Side-chain swaps in an antibody Fv modelled against ribosomal protein L29

The target was the archaeal 50S ribosomal protein L29: MSKVRQHDPWSENTRLYNRKKSEIEDLFREVESEMKLQHLRYLERKENGSQKDKIRALLKYTRAKAVYDTLRWVAVERGAQHPLSSSFVNQSAPNNG

Starting Fv, with each chain numbered sequentially: VH: QVQLQESGPGLVAPSQSLSITCTVSGFSLSNYFLNWVRQPPGKGLEWLGMIFFGEEELYNSALKSRLSISKDNSKSQVFLKMNSLHTDDTARYYCARERGNKLDYWGQGTTVTVSS VL: DIVLTQSPASLSASVGETVTITCRASGNIDGEVAWYQQKQGKSPQLLVYYATKLADGVPSRFSGSGSGTQYSLKINSLQPDDFGSYYCQHDPIPLTFGGGTKLEIK

The predicted pose of the binder on its target:
Amino acid sequence: MSKVRQHDPWSENTRLYNRKKSEIEDLFREVESEMKLQHLRYLERKENGSQKDKIRALLKYTRAKAVYDTLRWVAVERGAQHPLSSSFVNQSAPNNG
Amino acid sequence: QVQLQESGPGLVAPSQSLSITCTVSGFSLSNYFLNWVRQPPGKGLEWLGMIFFGEEELYNSALKSRLSISKDNSKSQVFLKMNSLHTDDTARYYCARERGNKLDYWGQGTTVTVSS
Amino acid sequence: DIVLTQSPASLSASVGETVTITCRASGNIDGEVAWYQQKQGKSPQLLVYYATKLADGVPSRFSGSGSGTQYSLKINSLQPDDFGSYYCQHDPIPLTFGGGTKLEIK
Repeated sequence: MSKVRQHDPWSENTRLYNRKKSEIEDLFREVESEMKLQHLRYLERKENGSQKDKIRALLKYTRAKAVYDTLRWVAVERGAQHPLSSSFVNQSAPNNG
Repeated sequence: QVQLQESGPGLVAPSQSLSITCTVSGFSLSNYFLNWVRQPPGKGLEWLGMIFFGEEELYNSALKSRLSISKDNSKSQVFLKMNSLHTDDTARYYCARERGNKLDYWGQGTTVTVSS
Repeated sequence: DIVLTQSPASLSASVGETVTITCRASGNIDGEVAWYQQKQGKSPQLLVYYATKLADGVPSRFSGSGSGTQYSLKINSLQPDDFGSYYCQHDPIPLTFGGGTKLEIK
């Protein structure tokens, strides 16, 4: 249903369509920190950890990386890589040295 | 205006410890990663480590056993400590702020010479 | 760990020439590359980030390009002020610099 109502039922005052720049920047800061932390945990567990703990870190890193890539693209970084074309989405980047 | 300023001991004897302070202004340490980078005379840049927004730390694996990084948000200061100094640790030491995977502002650096 | 290999290690060029410096990563880094210029006796300064974005105040004669494991910094119409050392850098983990390229006057 592409167009069900004359005026959006969520109203023009709903923030769901127009996040403030500061909110986007705050999320970018937080996901950048999470991405780095989980990447570090993956590398440490690759050397010294259980397979289960390694995979958990890799999954968390992958999620954070996807959000990070999306925010780069959304936040008007001209020429930023499309989030779905990331090498990690296509293959496991940390393992392809 | 964003500024970073390193302050260190200058000359240090081998086997002693090095302490360097990075004092920042124009931004909050709760919003930026802070990195330490050194450069031996005539050589390239070597990353030492960083401190996160929430005081998590990450170190160059080759140097991790000798390094510690901490900060004091209320004083706008980040601290680098390196133990068990060698003459090979002679270098110019920089702090640099990071966000978005780039080091956009660097301090002037402070030279540390490790010599008897 | 990602290793960044810069080439050439040194380069001589004349004012007005166009030069290209390369940075090769040991694995795919998805454009997470920054380039820095360091003039003699000075701190490094950011030139390019995300492989292609110019930092504020950087002249348009500088450009970055590349994808996957291969990245380049191109300097068109060299000026006297462009001579110095250039470093590529990958983040996030671990933060890694290339070995540097020294650009000298021919």

All structures and binding effects reported here were computed, not measured.

The first design combined H:S30Y/H:F52W/H:F53L/H:R99F (H: marks the heavy chain, L: the light chain, and unprefixed residues belong to the target). H:S30 had grazed R29, H:F52 had packed against K36 and L37, and H:F53 against R29 and S33. H:R99 had lain along R29 and hydrogen-bonded to the E25 backbone. The variant ranked lower and could not be placed reliably on the target. Added bulk or the lost hydrogen bond may have contributed, but no swap was isolated.

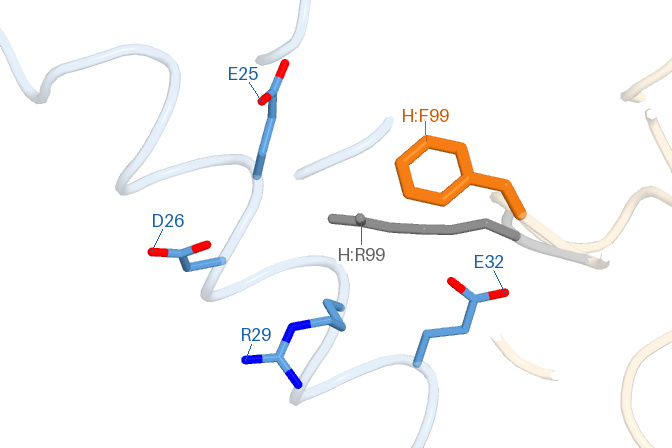
H:R99F laid onto the earlier pose near E25, D26, R29 and E32, with the old side chain gray, the new one orange and target residues blue. These views use one predicted model apiece and draw its polar contacts as dashes; the discussion ignores those that don't recur across predictions.

L:Y50R replaced a CDR-L2 tyrosine that hydrogen-bonded to Y68 and rested against R72 and E77. Predicted binding was weaker, and the pose was uncertain. Arginine probably suited the site poorly because it removed the ring and brought a positive charge close to R72. The starting Fv remained the working design.

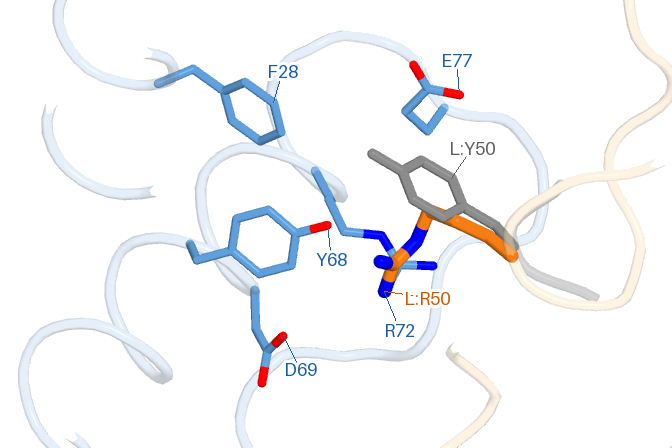
L:Y50R laid onto the earlier pose beside Y68, R72 and E77.

L:K53N altered a CDR-L2 lysine that touched E77 and hydrogen-bonded to the R78 backbone. The swap was predicted to boost binding and entered the working design. Asparagine kept both contacts and also packed against R78, while H:R99 reached F28. A short, neutral amide could plausibly approach R78 without the repulsion a lysine would meet.

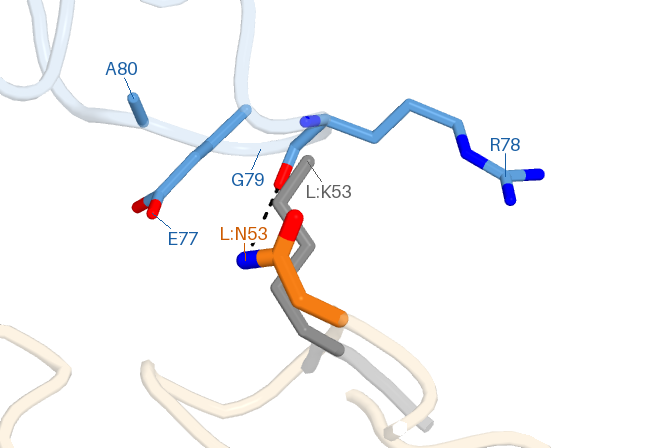
L:K53N beside the target loop from E77 to A80.

In H:E55G/H:G100R, the CDR-H2 glutamate had no lasting target contact, and the CDR-H3 glycine offered only a backbone hydrogen bond to E32. The modelled interaction got stronger, and both swaps were kept. In a shifted pose, H:R100 retained that bond, packed against F28 and Y68 and formed a salt bridge with E25, as did H:R99. Some packing on F28, R29 and S33 was lost elsewhere. Arginine seemed well matched to this aromatic and acidic patch, although H:E55G may also have contributed.

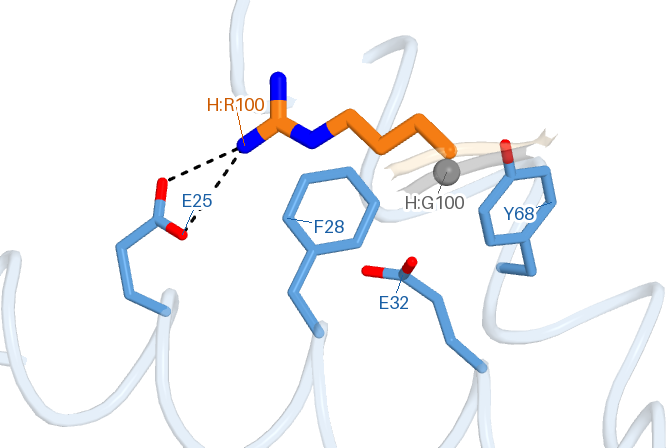
H:G100R among E25, F28, E32 and Y68.

H:N31L/H:R100G/L:N53K/L:I93L restored two original residues and introduced two leucines. H:N31 had brushed R29, H:R100 had engaged E25, F28, E32 and Y68, L:N53 had held R78, and L:I93 had contacted K36 and H39. This design ranked far lower, gave no dependable pose and was dropped. Undoing parts of two earlier gains was the likeliest cause, leaving the effect of the leucines unknown.

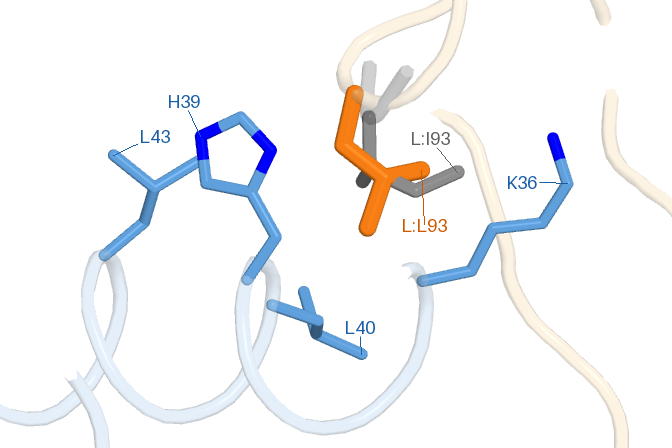
L:I93L near K36, H39, L40 and L43.

The next design carried H:L34V/H:L58T/L:I93L/L:P94L. H:L34 had no steady contact and H:L58 lay against L40. In CDR-L3, L:I93 packed on K36 and made a backbone hydrogen bond to H39, while L:P94 skimmed L43. Predicted binding was stronger, so all four joined the working design. L:L93 packed across K36, H39 and L40, L:L94 met G97, and H:T58 stayed on L40. H:N31 gained a hydrogen bond to R29, though some heavy-chain packing fell away. Leucine may have fitted the helix face better than the β-branched isoleucine, but its share could not be separated.

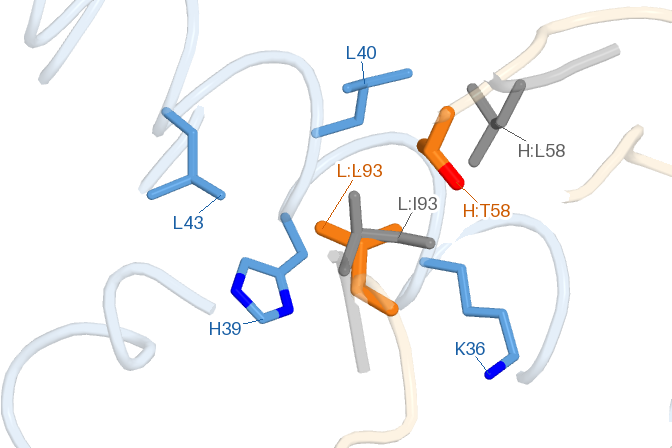
L:I93L and H:L58T against K36, H39, L40 and L43.

H:E57T/L:D91S removed two acidic side chains. H:E57 had marginal contact with L40, and L:D91, originally paired with K36, by now rested against G97. The pair was predicted to boost binding and was carried forward. H:T57 remained marginal and L:S91 made no steady contact, but H:F33 gained packing on S33 and H:F52 on L40. The benefit appeared indirect, perhaps because shedding unpaired charges let the rings settle against the helix.

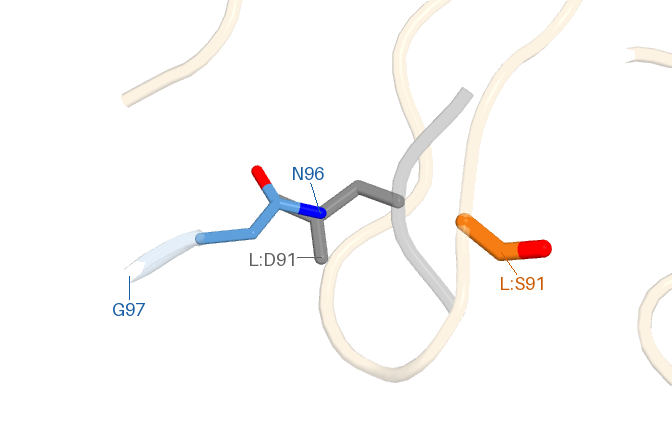
L:D91S near N96 and G97.

L:T52Q/L:S91H enlarged a threonine that grazed R78 and a serine with no regular partner. The modelled interaction got weaker, and the swaps were discarded. L:Q52 only brushed G79, and L:H91 only brushed K36. Although L:Y50 gained a hydrogen bond to Y68, it left A80, H:R100 left Y68, and the salt bridge between L:E32 and R72 broke. The larger side chains may have displaced useful contacts while adding little themselves.

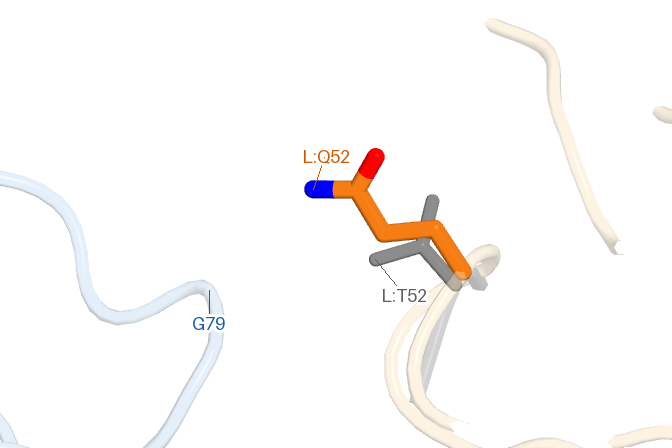
L:T52Q near G79, with the old binder laid onto the new pose.

L:P92D changed a CDR-L3 proline in light contact with K36 and H39. It ranked lower and was not retained. The aspartate made a backbone hydrogen bond to K36 and a hydrogen bond to N95, so the contacts did not explain the decline. The cost of partly burying a charge, or a looser loop, might have outweighed them.

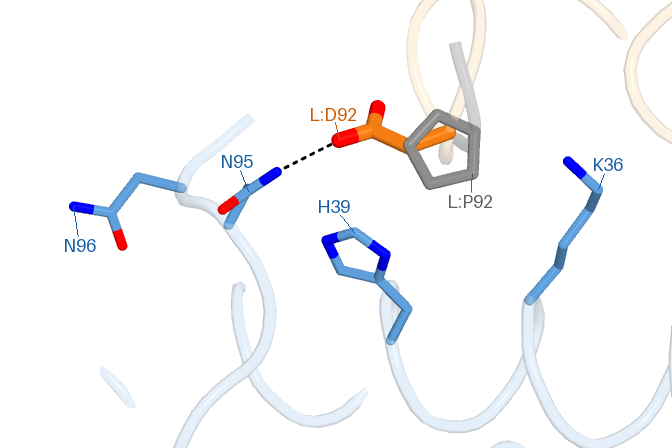
L:P92D with K36, H39, N95 and N96.

L:Y49F removed the hydroxyl from a framework tyrosine at the edge of E77. Predicted binding was essentially unchanged, and the working design kept tyrosine. L:F49 had no steady contact, and L:Y50 lost its packing on E77, which suggested that neither touch on E77 mattered much.

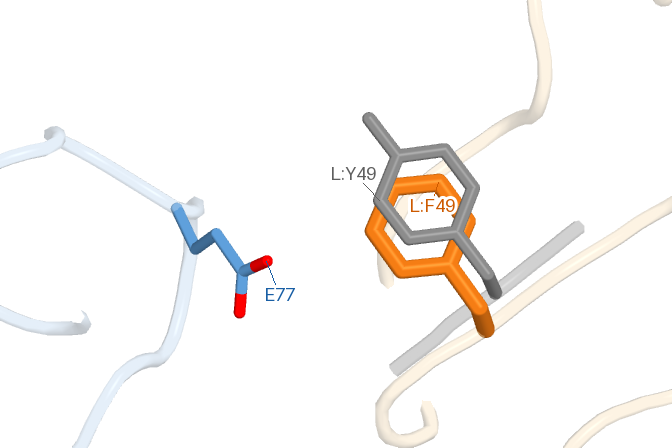
L:Y49F near E77.

In H:S30T/L:E32V/L:P92S/L:L94F, H:S30 had lacked a steady partner and L:E32 had formed the salt bridge with R72. L:P92 had grazed K36 and H39, and L:L94 had grazed N96 and G97. The design ranked about level and was not adopted. L:S92 made a backbone hydrogen bond to K36, L:F94 packed on G97, and L:Y50 bonded to Y68. The R72 bridge disappeared, as did the links from H:R99 to E32, H:N101 to K36 and H:F33 to S33. Either gains offset losses, or those contacts were less important than they looked.

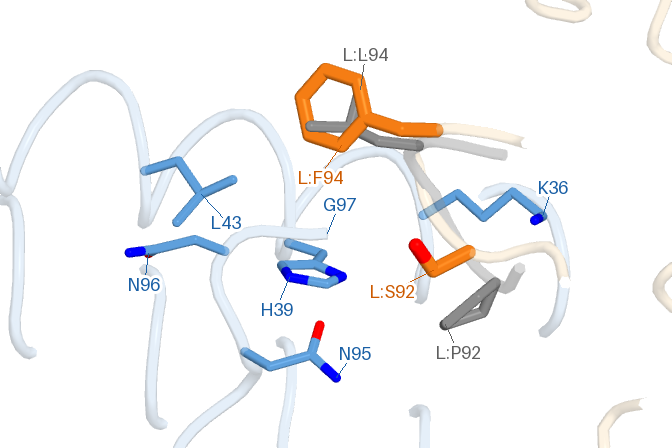
L:P92S and L:L94F near K36, H39 and N95 to G97.

H:N31L/H:N101Q replaced the asparagines that hydrogen-bonded to R29 and K36, respectively. Together the swaps were predicted to diminish binding, and neither was kept. H:L31 still packed on R29 and bonded to it through the backbone, but H:Q101 lost K36 and only skimmed E32, M35 and Y68. L:Y50 again bonded to Y68 while leaving A80, and H:R100 came off Y68. The longer amide may have fitted CDR-H3 poorly, though the leucine could share responsibility.

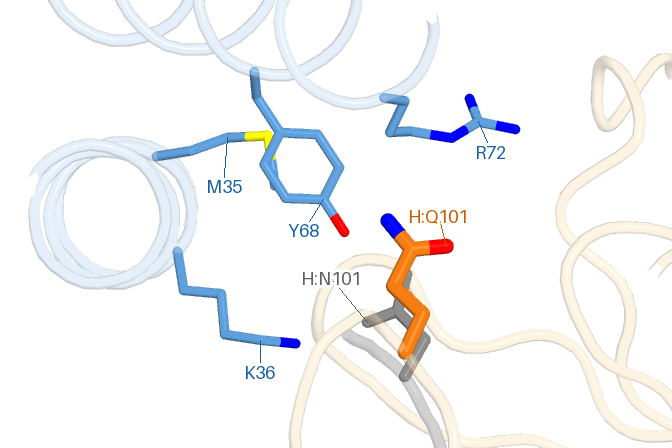
H:N101Q near M35, K36, Y68 and R72.

H:F52Y/H:E56L changed two CDR-H2 residues, the phenylalanine spanning K36, L37 and L40 and a glutamate lying on L37. Predicted binding was much weaker, and the working design stood. H:L56 still touched L37, but H:Y52 retained only K36. H:F33 and H:F53 left S33 and H:R99 left R29, which new contacts with E77, N95 and N96 apparently could not offset. A hydroxyl was probably unwelcome beside the target's leucines, although it was not tested alone.

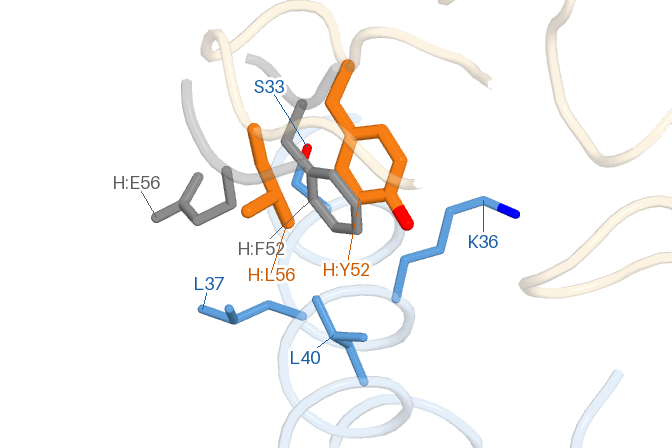
H:F52Y and H:E56L along S33, K36, L37 and L40.

H:N31D/L:L93Q altered the asparagine bonded to R29 and the leucine covering K36, H39 and L40. The variant ranked far lower and was set aside. H:D31 formed a salt bridge with R29, whereas L:Q93 gave up the leucine's contacts and packed on L43 instead. H:M50 reached K36, and L:Y50 left A80. Losing nonpolar cover over the helix was the more likely cause, and the new salt bridge did not rescue the pair.

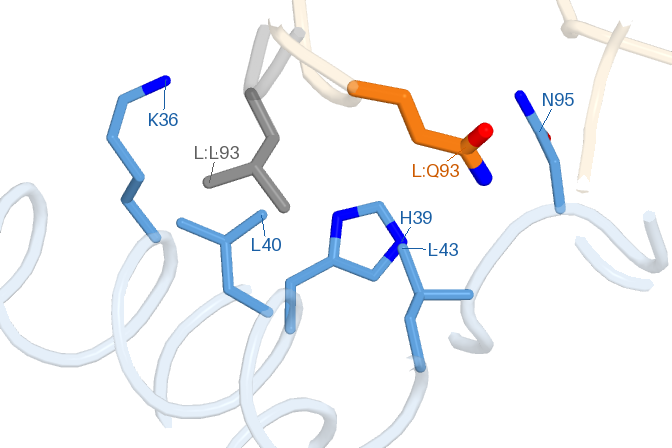
L:L93Q near K36, H39, L40 and L43.

H:F33Y/H:T58D/L:Y50F/L:S91D involved both chains. H:F33 had packed on E32, S33 and K36, H:T58 on L40, and L:Y50 on R72, E77 and A80, while L:S91 had no steady contact. The modelled interaction got much weaker, no trustworthy pose emerged, and the swaps were rejected. A charge against L40, the restored L:D91 or either hydroxyl change could have been responsible.

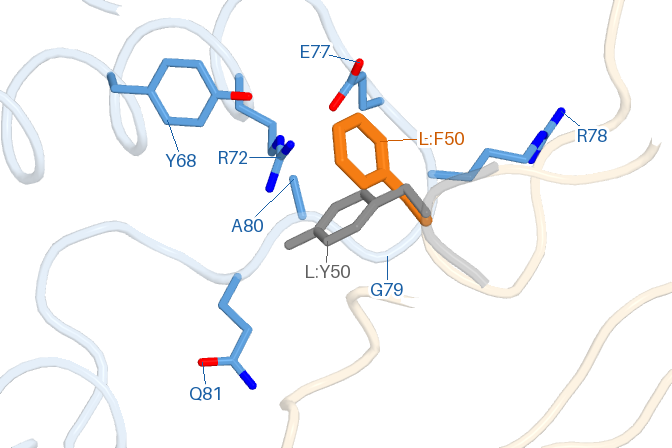
L:Y50F laid onto the earlier pose near Y68, R72, E77 and A80.

The best design overall carried H:L34V/H:E55G/H:E57T/H:L58T/H:G100R/L:K53N/L:D91S/L:I93L/L:P94L. It ranked far higher than the starting Fv, with moderate confidence in its predicted interface.

Final sequence: VH: QVQLQESGPGLVAPSQSLSITCTVSGFSLSNYFVNWVRQPPGKGLEWLGMIFFGGETTYNSALKSRLSISKDNSKSQVFLKMNSLHTDDTARYYCARERRNKLDYWGQGTTVTVSS VL: DIVLTQSPASLSASVGETVTITCRASGNIDGEVAWYQQKQGKSPQLLVYYATNLADGVPSRFSGSGSGTQYSLKINSLQPDDFGSYYCQHSPLLLTFGGGTKLEIK

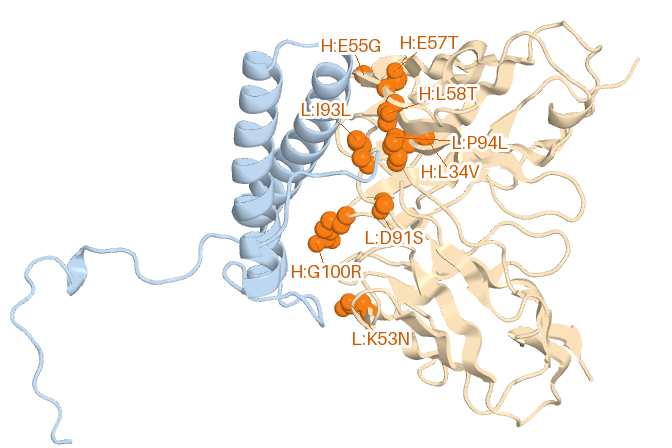
The final complex, with the target pale blue, the binder pale orange and side chains that differ from the start as orange spheres.

The predictions favored nonpolar cover for the helix face from S33 to L40, supplied by phenylalanines at H:33, H:52 and H:53 and leucine at L:93, with an uncharged residue at H:58. The patch formed by E25, F28, E32 and Y68 suited arginines at H:99 and H:100, the former making salt bridges and the latter ending up mainly in aromatic packing. Asparagines at H:31 and H:101 bonded to R29 and K36, and H:E98 paired with K36. Around R72 and R78, the models preferred tyrosine at L:50 and asparagine at L:53 to positively charged residues, a conclusion supported by single swaps.

The predictions also argued against aspartate at L:92 and, less directly, against anything but a small neutral residue at L:91 or added polarity at H:52 and L:93. Most of these preferences came from combined swaps and remained tentative. Extra hydrogen bonds or salt bridges did not by themselves ensure stronger predicted binding, particularly when packing on the helix was lost.